Designing a minibinder for the ATP synthase epsilon chain

The surface that the binder covers is made of strands and loops, with hydrophobic side chains, a few polar ones and exposed backbone. It belongs to the epsilon chain of ATP synthase from Desulfomonile tiedjei.

The target's sequence: MSDKKFKVQVVTPSGVVLDREVEEIIAPGIMGEFGVLIGHTPMLTFIKPGIFSYLENDKFFKFAVGSGFCEVLKDAVSILVDAAAKAEDIDINEAKAELQALEQQLAQIDPAADPVALKAVSDKVKLAQVKVGLAS

The starting 92-residue minibinder: DSIKYVNLFIDFDGNVVLEIFLRSGEWIYIDDEDDGEEQLSKLSSRRILRELYRVLKRLLREVEEEDIPPAIKRQYKRLIRKVLRKVERMLR

In silico complex, binder last:
């Protein structure tokens, strides 16, 4: 195995959706994308809805991911998110329909009355937008 | 050389850390326990320091807007502000 590879898992409430040895990941942090390579210092950081990518055999593979955490250990990375979808598994028409429905939900939420619901639906809108972008 | 990205994270000792990754492949880490002077001196030019200043100002706004635990948000903001003050002094 290459000295440049490390283990990566992507985990959702429904189970492990990725378990591979990879050369690099790129994940959506608070400030936008950040990267992890072999030898990265251990860390725990937040994930917001966006694109998760990994490099394997000179090719990047992509997931749409929701909110969660990235945990980096010596030779392993865990991406713990509330949702994940492989780019190749996204149906564009389904993603667009989902986005429209979520936008309607968002418009019906009074921000002052239910800020928790506003945040939850807003994060789902962001994830749906990512899915539409990846499927396009 | 330029800044590829920045990140805020918590190490396994509970320290808040600012991570700066340069396009040259260099990693710079600044945490709550130091003033960052040694780490920032590795930035070789005023151009990179000005870029870092702008990135940190944007990061401060992004952290303020994010829904993260208030105690962590305060720690992130304190670290960003500390580094900003140091960068400002270096640019004078």

Every structure and effect here comes from computation, and none has been confirmed by experiment. Each mutant carries replacements in the binder and is compared with the template, the best design up to that point.

1. What happens with proline in place of Ile28, in the binder's third strand? The mutant is predicted to bind far worse. Ile28 has no consistent contact with the target, yet the mutant cannot be placed reliably. Proline lacks a backbone NH, so it probably disturbs the binder's own sheet.

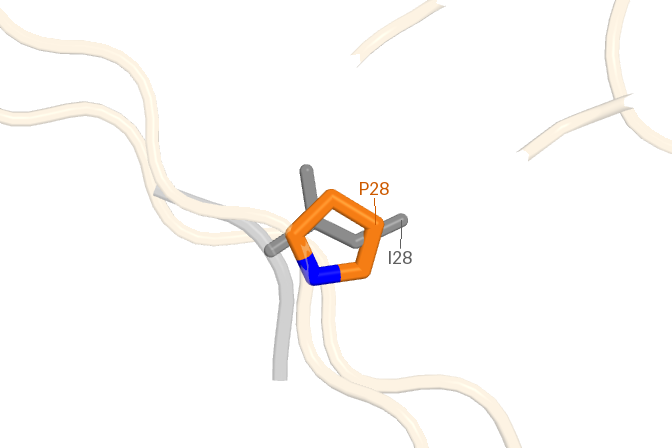
Proline in place of Ile28, laid onto the template's pose with no target residue near enough to draw; close-ups show old side chains in gray, new ones in orange and target residues in blue. Only one of the repeated predictions is pictured each time, with dashes for its possible hydrogen bonds; the text goes by what most predictions agree on, which may be fewer bonds.

2. What about tryptophan in place of Tyr5 and alanine in place of Phe9, both in the first strand? This mutant is a better predicted binder and becomes the template. Trp5 still lies against the target's Phe34 and Gly35, though without tyrosine's hydrogen bond to the Gly35 backbone. Phe9 touched the target's Thr41, Met43 and Thr45, while alanine reaches only Met43. A broader ring or reduced crowding could help, but the pair shares the credit.

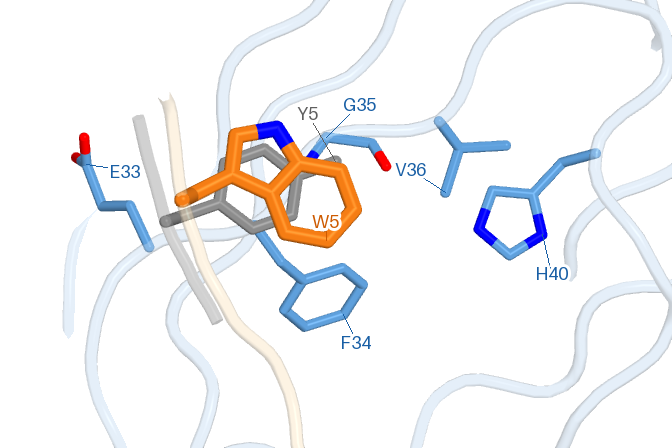
Tryptophan in place of Tyr5, with the target's Phe34 and Gly35.

3. Does lysine in place of Phe12, in a loop, make a difference? Predicted binding is about the same, so the template stays. Phenylalanine rested on the target's Pro42, Met43, Glu71 and Leu73, and lysine only grazes Pro42. That aromatic packing seems dispensable.

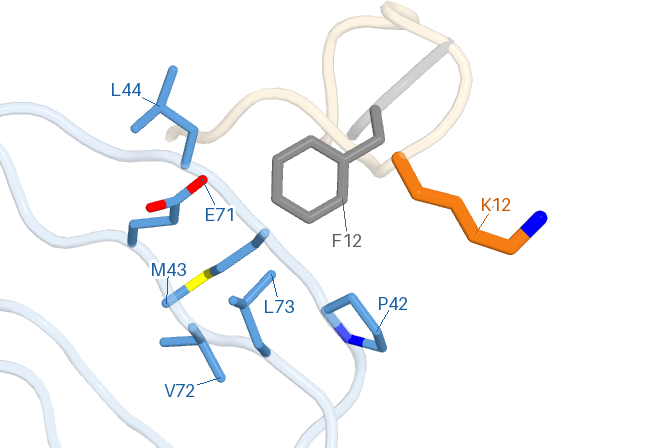
Lysine in place of Phe12, with the target's Pro42, Met43, Glu71 and Leu73.

4. How does the binder fare with glutamine in place of both Ile10 and Glu19, in the first and second strands? The pair is computed to be very unfavorable. Position 10 keeps its backbone hydrogen bond with the target's Leu44, but position 19 loses its hydrogen bond to the target's His40. That loss may be responsible, or a polar side chain may suit the first strand poorly.

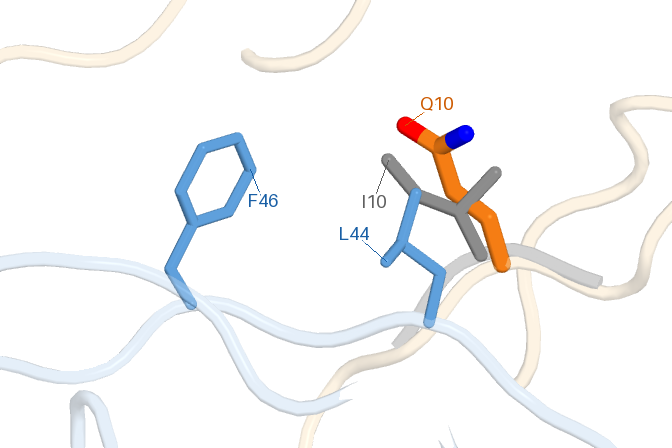
Glutamine in place of Ile10, with the target's Leu44 and Phe46.

5. What follows from aspartate in place of Trp5 and phenylalanine in place of Ala9? The result is a much poorer predicted binder, with no dependable binding arrangement. The template touches the target's Phe34, Gly35 and Met43 through these positions. Since the starting design accommodated Phe9, suspicion falls on aspartate, a small charged group facing an aromatic ring, though it is not tested alone.

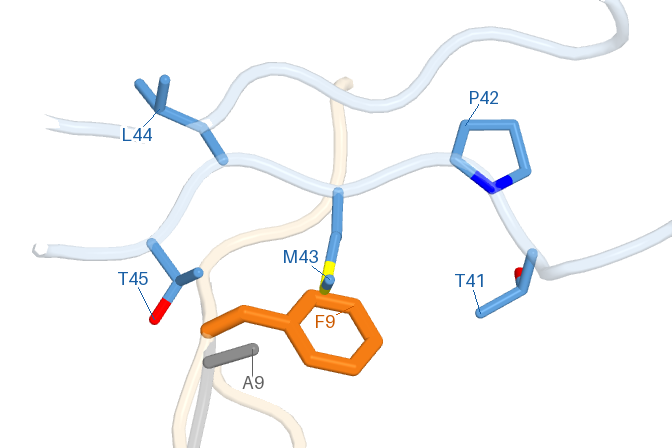
Phenylalanine in place of Ala9, with the target's Thr41, Met43 and Thr45.

6. And methionine in place of Ile10, with tryptophan in place of Phe12? This mutant is predicted to bind worse. The backbone bond with the target's Leu44 survives, and Trp12 gives up the target's Met43 while hydrogen bonding to the backbone of its Val72. These contacts do not clearly explain the decline.

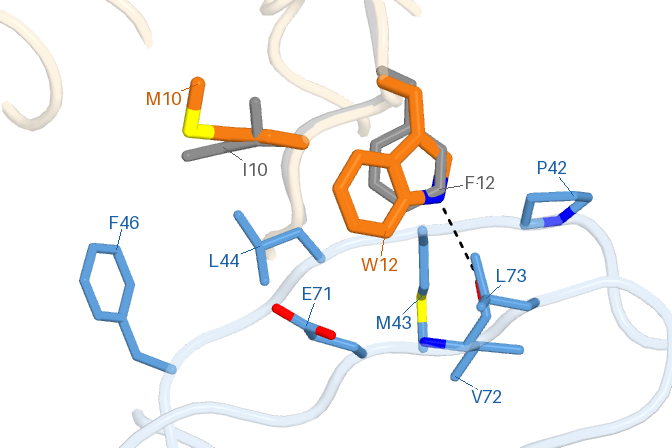
Methionine in place of Ile10 and tryptophan in place of Phe12, with the target's Pro42, Leu44 and Val72.

7. What does tryptophan in place of Asn7, in the first strand, do? It is computed to be strongly unfavorable. Asparagine sits against the target's Phe34 and hydrogen bonds to its Thr45, whereas the mutant finds no convincing position. The large ring probably neither fits this space nor reproduces that bond.

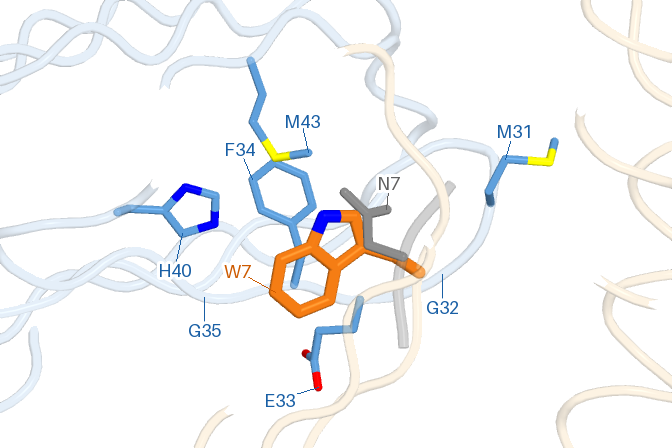
Tryptophan in place of Asn7, with the target's Met31, Phe34 and Met43.

8. How about glutamate in place of Phe12? The mutant is predicted to bind better and becomes the template. Of phenylalanine's partners on the target, glutamate keeps only Pro42. Lysine brought no gain here, so shedding the ring seems insufficient. Negative charge may matter, but the contacts do not show why, particularly with the target's Glu71 nearby.

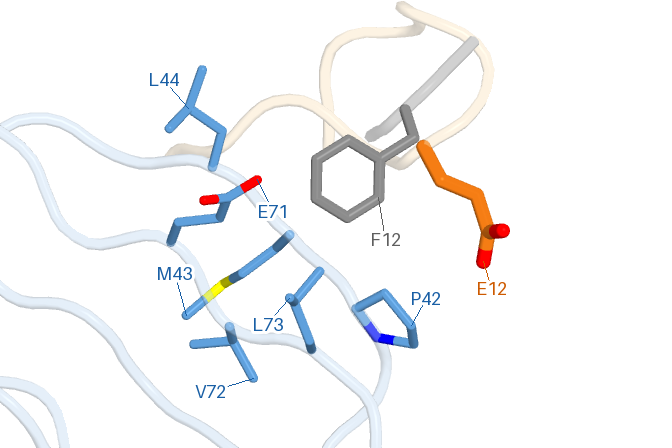
Glutamate in place of Phe12, with the target's Pro42, Glu71 and Leu73.

9. What comes of lysine in place of Glu19 and arginine in place of Tyr76, the latter in the third helix? Together they make a far poorer predicted binder. Glu19 hydrogen bonded to the target's His40 and Tyr76 lay against its Ile30; now the placement is uncertain. Lysine cannot accept a hydrogen bond as glutamate does, and arginine brings charge to a hydrophobic contact. Either could be the cause.

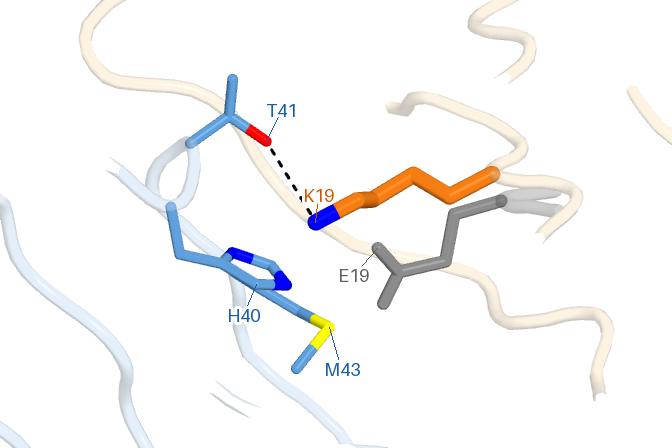
Lysine in place of Glu19, with the target's His40, Thr41 and Met43.

10. What is the effect of glutamine in place of Leu8, in the first strand? This mutant is predicted to bind much worse and has no reliable docking position. Leucine presses against the target's Met31 while its backbone bonds to the target's Thr45. A polar amide likely spoils the hydrophobic packing that steadies this strand.

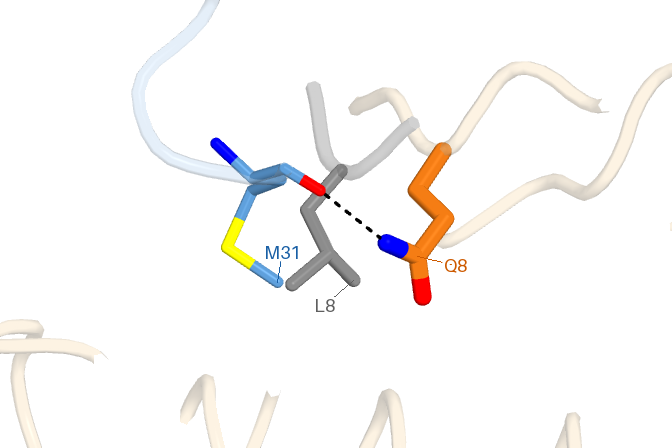
Glutamine in place of Leu8, with the target's Met31.

11. Does phenylalanine in place of Tyr29, in the third strand, change anything? Computed binding is essentially unchanged, and the template is kept. Both rings lean on the target's Thr41, so the hydroxyl appears to add little.

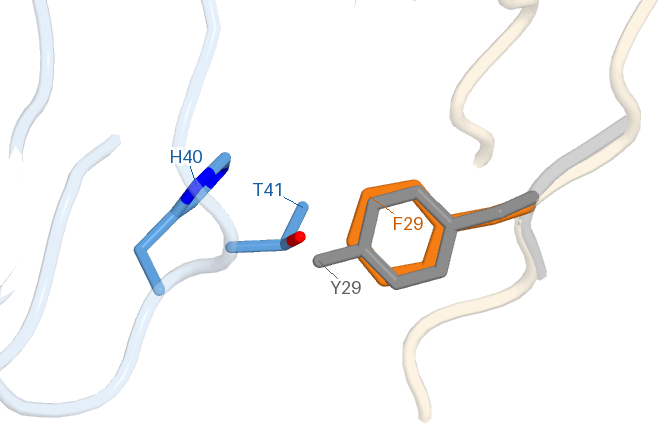
Phenylalanine in place of Tyr29, with the target's His40 and Thr41.

12. What of tyrosine in place of Trp27, in the third strand, with glycine in place of Leu59, in the second helix? This is a far better predicted binder and the new template. Trp27 rested on the target's His40 and Leu59 on its Met31, and both smaller residues only brush those partners. Elsewhere, the binder's Val6 meets Met31 and its Glu66 forms a salt bridge with the target's Lys119. Less bulk may let the binder settle differently, but neither replacement can be credited alone.

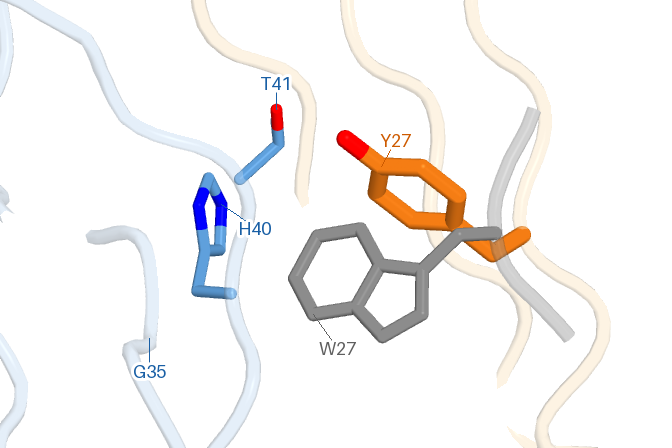
Tyrosine in place of Trp27, with the target's Gly35, His40 and Thr41.

13. How do leucine in place of Ile10 and alanine in place of Asp67, a loop residue, compare? Predicted binding holds about level, and neither is carried forward. Leu10 keeps the backbone bond with the target's Leu44 and adds packing against it. Ala67 touches the target's Lys119 as aspartate did, suggesting that this contact needs no charge.

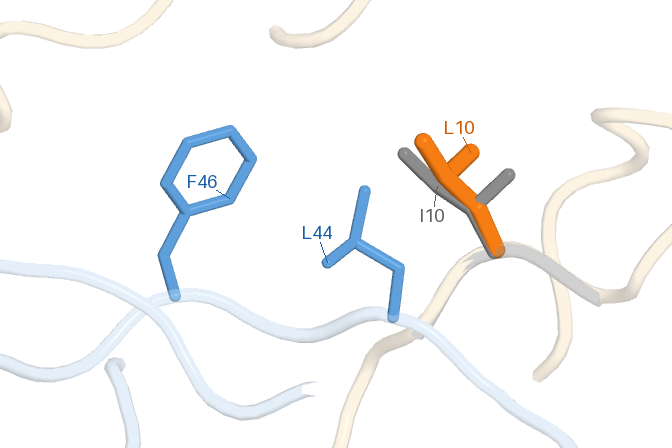
Leucine in place of Ile10, with the target's Leu44 and Phe46.

14. What happens with lysine in place of Leu8 and leucine in place of Val63, in the second helix? The combination is computed to be highly unfavorable, and no clear complex emerges. Leu8 packed against the target's Met31, while Val63 only skimmed its Ile30. The glutamine result suggests that losing Leu8 could suffice, although Leu63 may contribute.

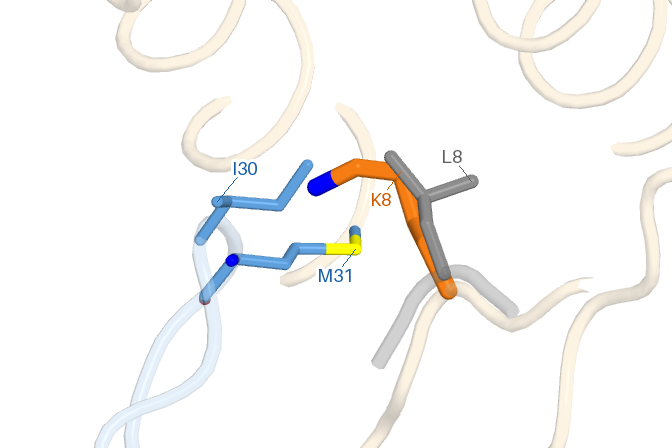
Lysine in place of Leu8, with the target's Ile30 and Met31.

15. And lysine in place of both Ala9 and Glu12? The mutant is a poorer predicted binder. Lys9 still touches the target's Met43, but Lys12 scarcely reaches its Pro42, and the binder's Glu19 loses its bond to the target's His40. Glutamate outperformed lysine at position 12 earlier, which may explain some of the drop.

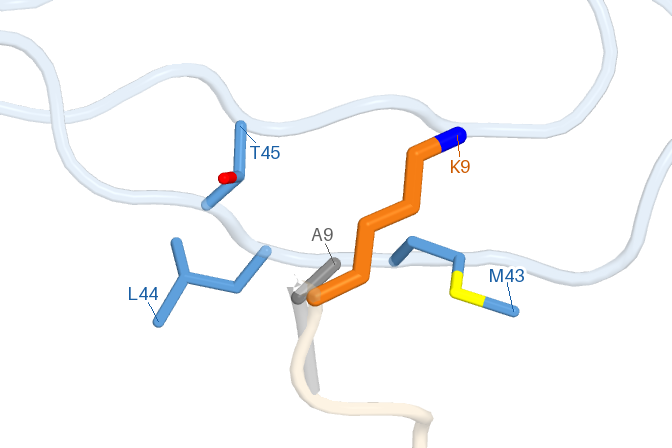
Lysine in place of Ala9, with the target's Met43, Leu44 and Thr45.

16. What about tyrosine in place of Leu56, in the second helix, and leucine in place of Ile68, in a loop? This mutant is predicted to bind far worse. Tyr56 makes fuller contact with the target's Met31, Leu68 retains the target's Ile30 and Phe46, and the binder's Glu62 gains a salt bridge with the target's Lys48. The contacts leave the loss unexplained: more of them need not make a better design.

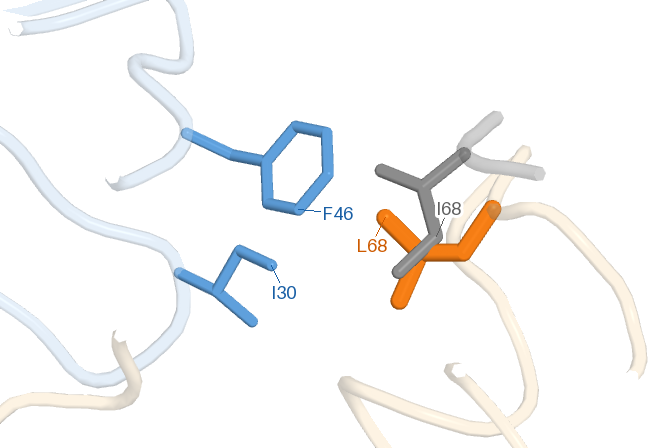
Leucine in place of Ile68, with the target's Ile30 and Phe46.

17. What does glycine in place of Val63 do? It is computed to be unfavorable. Valine's light touch on the target's Ile30 disappears, and new contacts elsewhere do not compensate. Glycine may loosen the helix, although the template already carries one at position 59.

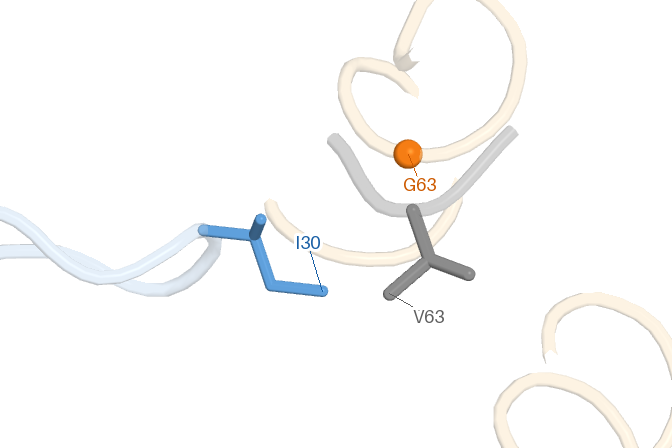
Glycine in place of Val63, with the target's Ile30.

18. How does the binder respond to leucine in place of Trp5 and arginine in place of Glu62, in the second helix? It becomes a much poorer predicted binder. Leu5 keeps the target's Phe34 but loses its Gly35, and Arg62 puts positive charge near the target's Lys48, where glutamate was negative. Reduced coverage and repulsion are both plausible causes.

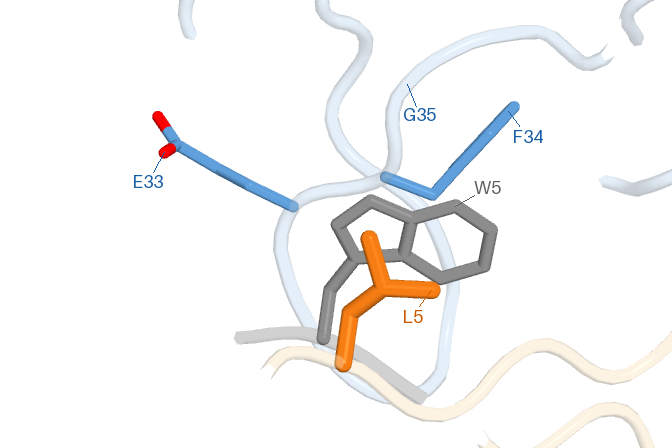
Leucine in place of Trp5, with the target's Glu33, Phe34 and Gly35.

19. What results from phenylalanine in place of Ile10 and tryptophan in place of Glu12? The mutant is predicted to bind worse. The backbone bond with the target's Leu44 persists, and Trp12 extends from the target's Pro42 to its Glu71 and Leu73, but the binder's Glu66 loses its salt bridge with the target's Lys119. Extra aromatic bulk again brings no gain, though the two replacements cannot be separated.

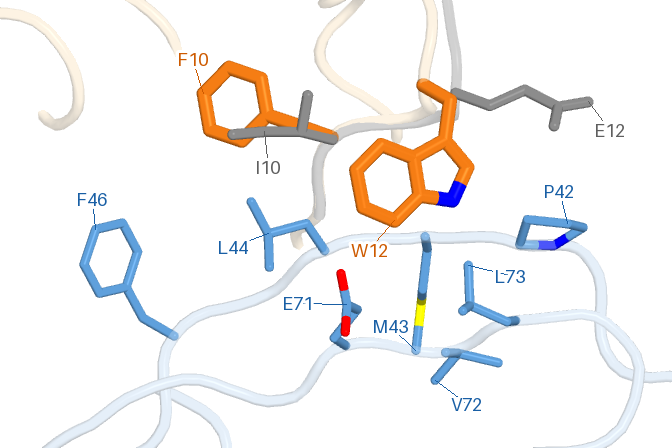
Phenylalanine in place of Ile10 and tryptophan in place of Glu12, with the target's Pro42, Leu44, Glu71 and Leu73.

The best design overall is mutant 12, carrying Trp5, Ala9, Glu12, Tyr27 and Gly59. It is predicted to bind far better than the start, with a confidently modelled interface.

Its sequence: DSIKWVNLAIDEDGNVVLEIFLRSGEYIYIDDEDDGEEQLSKLSSRRILRELYRVLKRGLREVEEEDIPPAIKRQYKRLIRKVLRKVERMLR

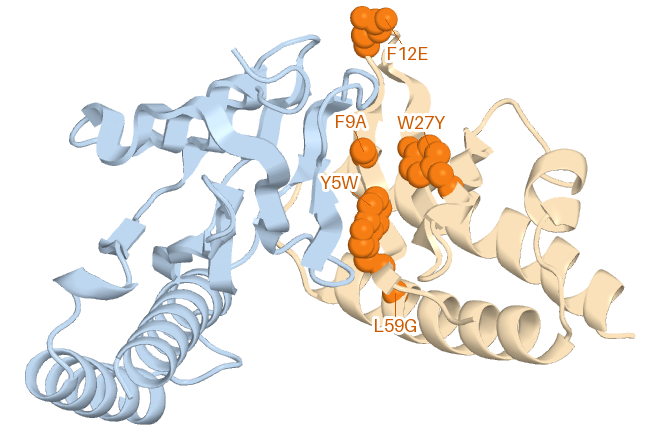
The final complex, with the target in pale blue, the binder in pale orange and side chains that differ from the start as orange spheres.

So what does this target want? The predictions favor a first strand whose backbone bonds to the target's Leu44 and Thr45. Along it, they favor a broad aromatic at position 5 over the target's Phe34 and Gly35, a small polar Asn7, a hydrophobic Leu8 against the target's Met31, and isoleucine or leucine at position 10. Alanine at position 9 and the smaller residues at 27 and 59 are favored too, though only as members of pairs.

Around that strand, the predictions favor glutamate at position 12, Glu19 bonded to the target's His40, and Glu66 paired with its Lys119. The binder's Ile68, Pro69 and Tyr76 cover the target's hydrophobic Phe46, with Ile68 also reaching its Ile30. The predictions disfavor proline at 28, bulk at 7, polar residues at 8 and glycine at 63. Less certainly, they also disfavor positive charge at 19 or 62 and tryptophan at 12.